# Nanobody design against a bacterial DUF1493 family protein

Target, a DUF1493 family protein: MDIDATVHGLIEKHFWKMDNDTSLSDGDHVVLPEDMNSFLNDYSESLNVYIESFNFRRYFPNTGIWVLPNAILPEYLKTDHHKPEPLTVQMFIESAKAGRWLYD

Starting nanobody (VHH): DVQLQASGGGSVQAGGSLRLSCVASQNIFSTNPVGWYRQVPGSQRERVALIYKEDAYYAGSVEGRFTISRDNAKNSIYLQMNNLKPEDSAVYYCRAQGSLNYWGQGTQVTVSS

The target site comprises helical residues E12, K13, H14, E34 and D35, and loop residues F15 to K17 and G27 to L32. Initially, the binder's P33, L50, Y52 and Y57 surround target W16, while its Y37, R95 and W103 meet target L32. Numbering runs sequentially along each chain, without an antibody scheme.

All structures and binding effects here are model predictions, not experimental findings. Each trial mutates the binder in the incumbent, the best design so far.

## 1. Y52→L

In CDR2, Y52 lies against target W16 and H29. Leucine ranks worse and yields no reliable pose, perhaps because it lacks a flat face for these two rings.

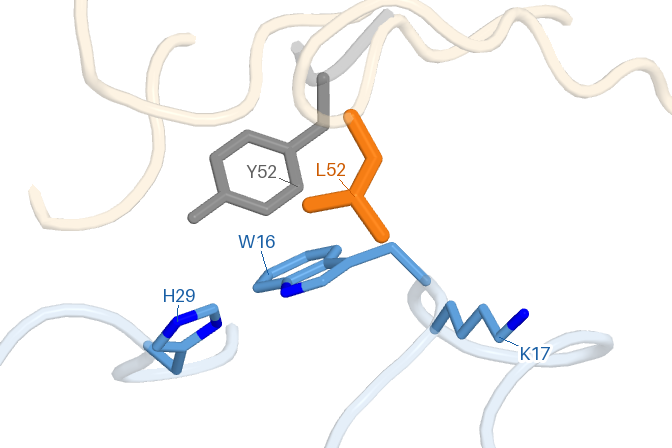
Y52→L overlaid on the incumbent's pose near W16, K17 and H29, with the old side chain gray, the new orange and target residues blue. These views use one predicted model apiece and draw its polar contacts as dashes; the text counts only contacts that most of the models share.

## 2. Q97→F

Q97 in CDR3 only grazes target V30, V31 and L32. Phenylalanine is predicted to be advantageous and is carried forward. It contacts target W16 and L32, probably burying more nonpolar surface, while binder Y57 gains contact with target E12.

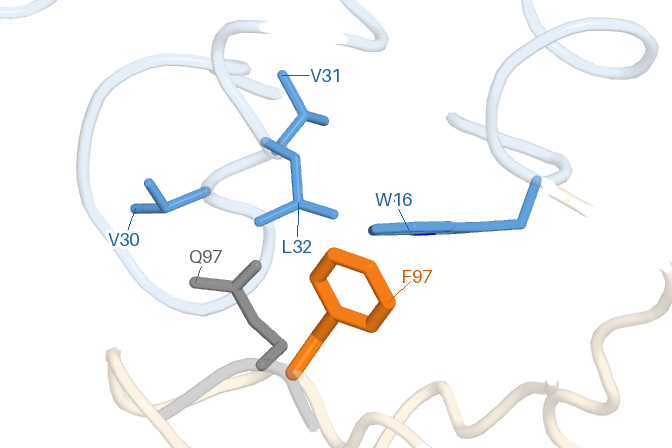
Q97→F with target W16, V30, V31 and L32.

## 3. Y57→R

Y57 in CDR2 touches target E12 and W16 and hydrogen-bonds to the K17 backbone. Arginine ranks far worse, leaving the pose uncertain. A flexible, charged chain probably cannot reproduce tyrosine's combination of packing and bond geometry.

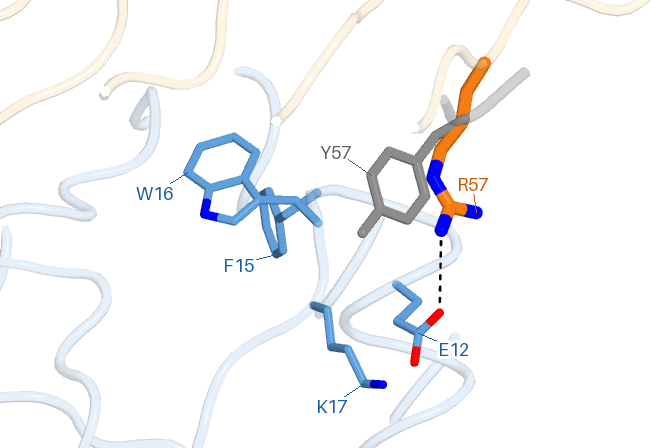
Y57→R with target E12, F15, W16 and K17.

## 4. P33→W

CDR1's P33 rests against target W16. Tryptophan is predicted to be severely damaging. No dependable pose emerges, and the large indole may simply not fit.

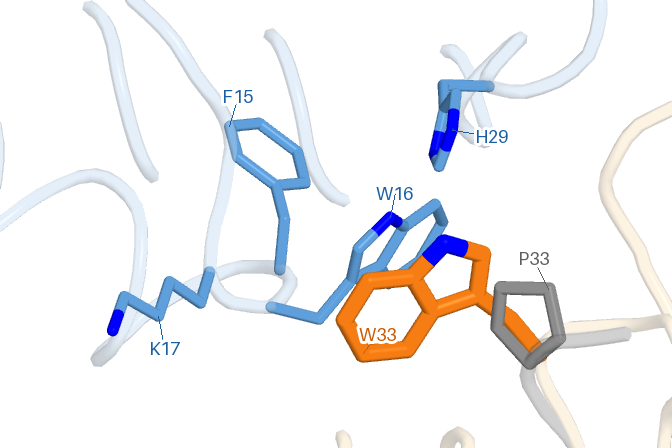
P33→W overlaid on the incumbent's pose near target F15, W16, K17 and H29.

## 5. S99→R

S99 in CDR3 has no consistent target contact. With arginine the design ranks far better and becomes the incumbent. R99 lies along target D28, forming a salt bridge and a backbone-to-backbone hydrogen bond. Binder N32 and P33 now engage target H29, although Y52 stops packing against it. Pairing with the acidic residue likely anchors this target loop.

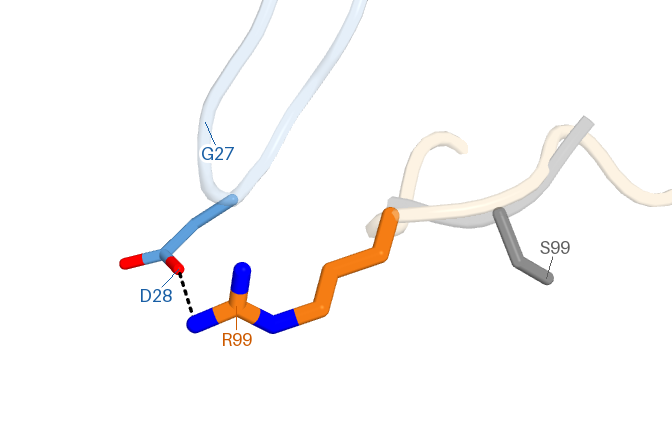
S99→R with target G27 and D28.

## 6. P33→T

P33 now contacts both W16 and H29 of the target. Threonine ranks far worse, with no trustworthy pose. Since it is small, bulk alone seems an insufficient explanation at this position; proline's rigid backbone may matter too.

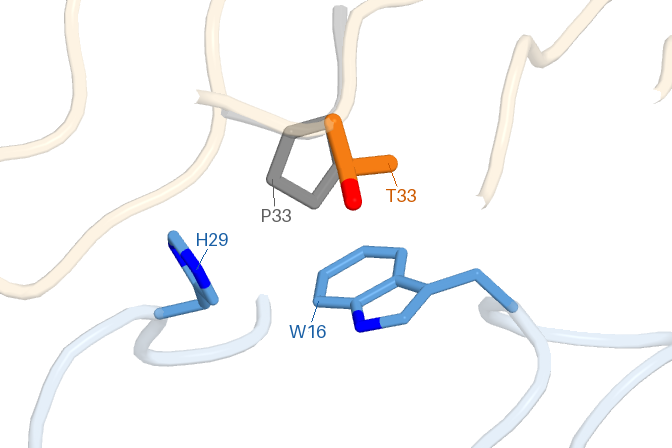
P33→T overlaid on the incumbent's pose near target W16 and H29.

## 7. L50→F

L50 in CDR2 sits against target W16. Phenylalanine is predicted to be highly damaging, and the model cannot place the binder reliably. The ring may crowd a space that leucine already fills.

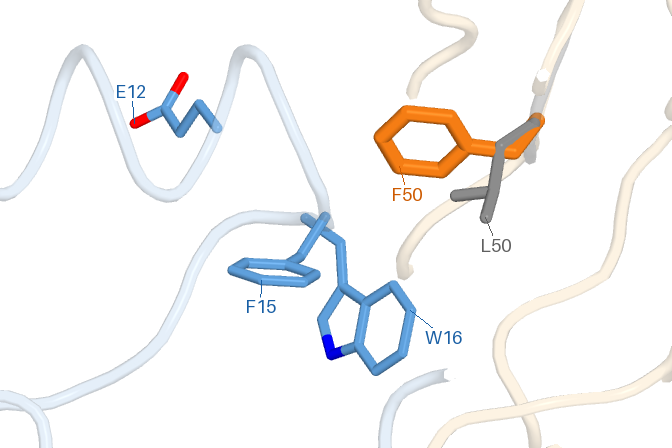
L50→F overlaid on the incumbent's pose near target E12, F15 and W16.

## 8. Y57→F

This mutation removes only the hydroxyl from Y57, which touches target E12 and W16 and bonds to the K17 backbone. The variant ranks far worse and lacks a convincing pose. The hydroxyl's hydrogen bond is the likely loss, so a ring alone appears insufficient.

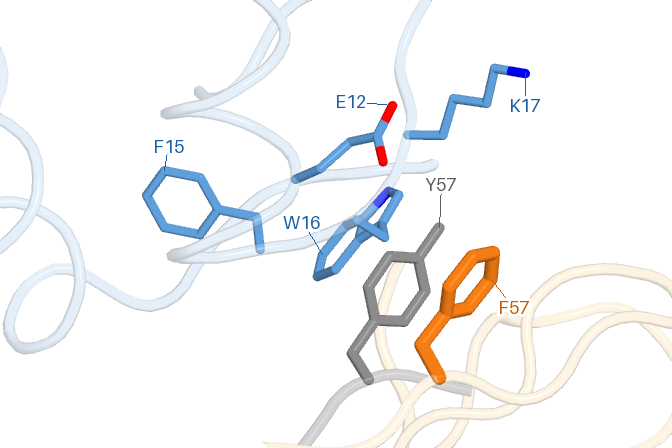
Y57→F with target E12, F15, W16 and K17.

## 9. Y52→R

In the incumbent, Y52 contacts target W16 and hydrogen-bonds to H29. Arginine is predicted to be very damaging, with the pose unresolved. Like leucine, it lacks the aromatic ring that this position may need.

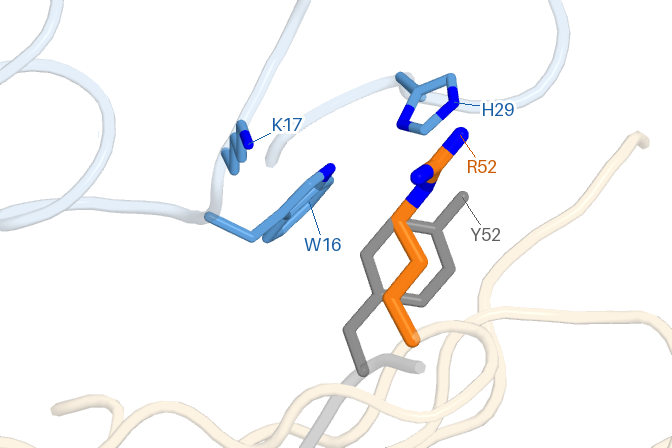
Y52→R with target W16, K17 and H29.

## 10. F97→Q

F97 touches target W16 and L32, and its backbone bonds to H29. Restoring glutamine ranks worse. Q97 retains the W16 and H29 interactions and bonds to the target's V30 backbone, but loses L32, while binder R99 loses its packing against target D28. The extra hydrogen bond apparently does not repay the lost packing.

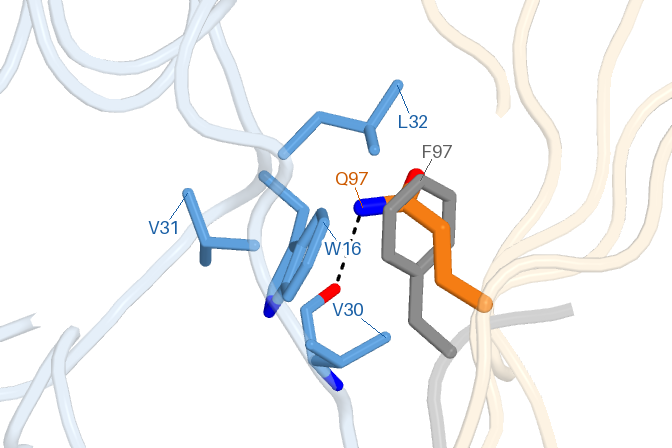
F97→Q with target W16, V30, V31 and L32.

## 11. N32→D

N32 in CDR1 leans against target H29 and hydrogen-bonds to it. Aspartate, though similar in shape, ranks far worse and gives no credible pose. It removes a hydrogen-bond donor and adds negative charge near target D28, and either change could be responsible.

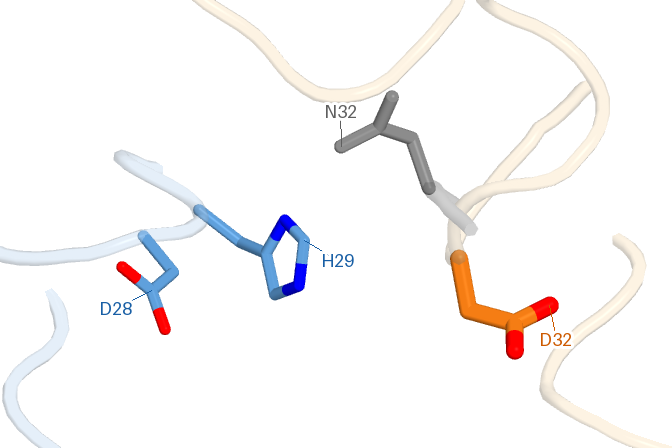
N32→D overlaid on the incumbent's pose near target D28 and H29.

## 12. P33→I

Isoleucine offers a branched, nonpolar replacement for P33 against target W16 and H29. It is predicted to be severely damaging, and the binder's placement becomes uncertain. Hydrophobicity alone does not seem to replace proline's shape.

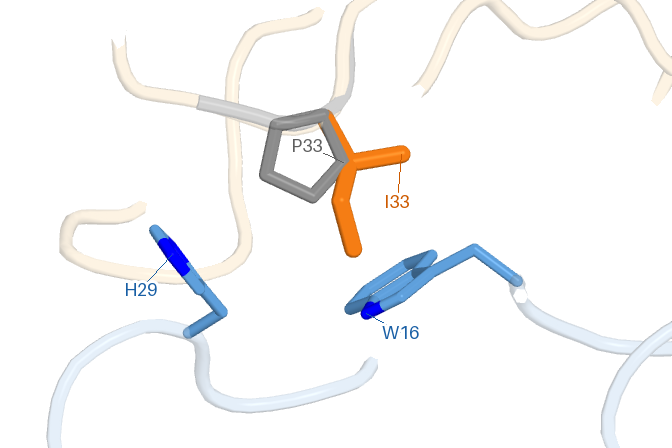
P33→I overlaid on the incumbent's pose near target W16 and H29.

## 13. P33→Y

Tyrosine puts an aromatic ring where P33 meets target W16 and H29. This ranks far worse, again without a reliable pose. Small, large, polar and nonpolar replacements all fare poorly, suggesting a need for proline's compact ring and backbone constraint.

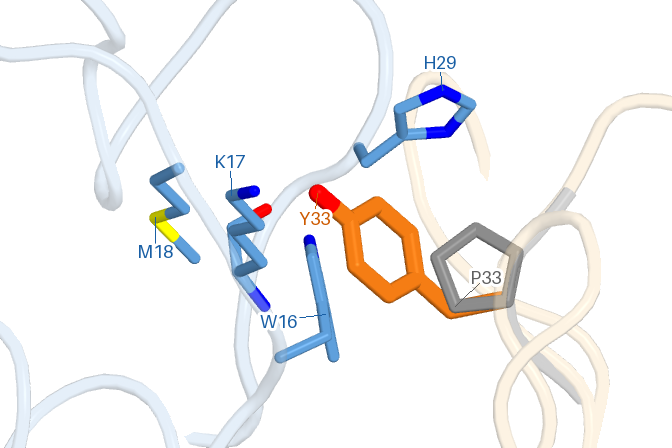
P33→Y overlaid on the incumbent's pose near target W16, K17, M18 and H29.

## 14. R95→L

R95, at the base of CDR3, contacts target L32. Leucine is predicted to be advantageous and joins F97 and R99 in the incumbent. It keeps that contact, plausibly suiting a nonpolar partner better than a charged residue does. Elsewhere, binder R45 gains a salt bridge to target E34 and F97 reaches V31, while Y57 loses its contact with target E12.

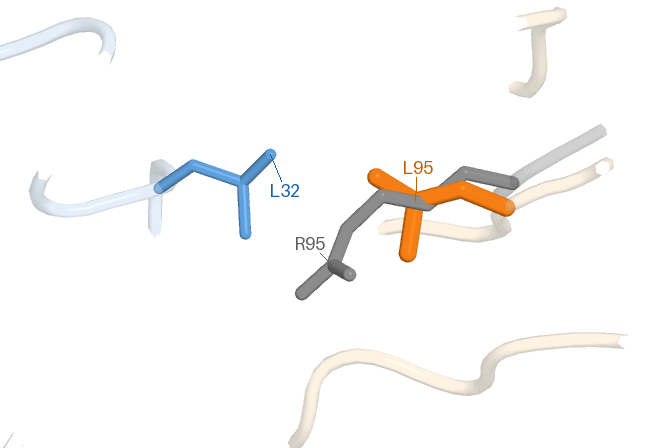
R95→L with target L32.

## 15. Y52→F

Phenylalanine removes the hydroxyl from Y52, which contacts target W16 and hydrogen-bonds to H29. The mutation is predicted to be tolerated, ranking about the same, and the incumbent keeps tyrosine. F52 holds the W16 contact without the hydrogen bond. Taken with leucine and arginine, this suggests that the ring matters more than the hydroxyl.

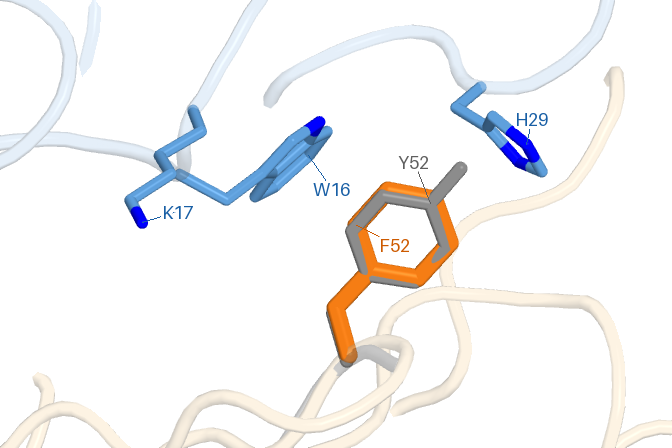
Y52→F with target W16, K17 and H29.

## 16. R99→L

R99 holds target D28 through a salt bridge and a backbone hydrogen bond. Leucine ranks far worse, and no dependable pose remains. It cannot pair with the carboxylate and, unlike the original serine, would put a greasy side chain beside it.

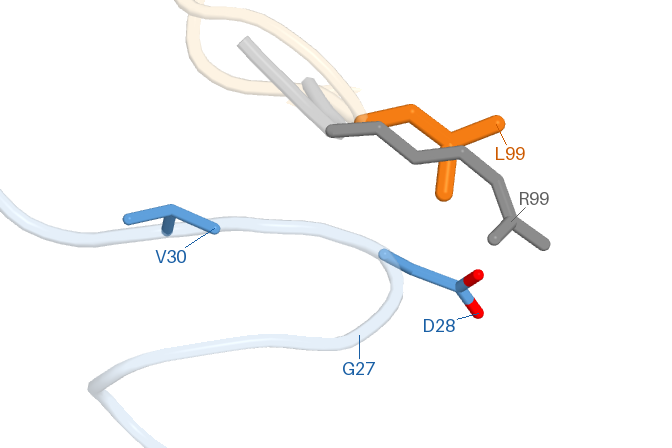
R99→L overlaid on the incumbent's pose near target G27, D28 and V30.

## The resulting design and what the target wants

The best design carries R95→L, Q97→F and S99→R. It ranks far better than the start, and its interface is predicted with confidence.

Final sequence: DVQLQASGGGSVQAGGSLRLSCVASQNIFSTNPVGWYRQVPGSQRERVALIYKEDAYYAGSVEGRFTISRDNAKNSIYLQMNNLKPEDSAVYYCLAFGRLNYWGQGTQVTVSS

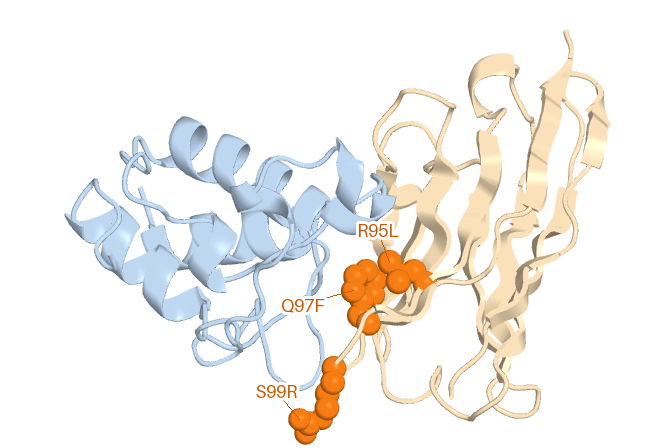
The whole final complex, with the target pale blue, the binder pale orange and side chains that differ from the start as orange spheres.

The predictions favor a close-fitting enclosure around target W16: proline at binder position 33, leucine at 50, an aromatic ring at 52, tyrosine with its hydroxyl at 57, and phenylalanine at 97. Around target L32 they favor nonpolar side chains, with binder L95 and F97 alongside Y37 and W103. On the neighboring loop, they favor binder R99 opposite target D28 and neutral N32 against target H29.

Further modelled contacts join binder Y37 to target D35, R45 to E34, D55 to K17, and R47 to the K13 and F15 backbones. Binder G98 and N101 also bond to the target's V30 backbone. None of these binder positions is mutated here, so their importance is untested.

The predictions argue against replacing P33, enlarging L50 to phenylalanine, removing the ring at 52 or the hydroxyl at 57, introducing aspartate at 32, or trading the charge at 99 for leucine.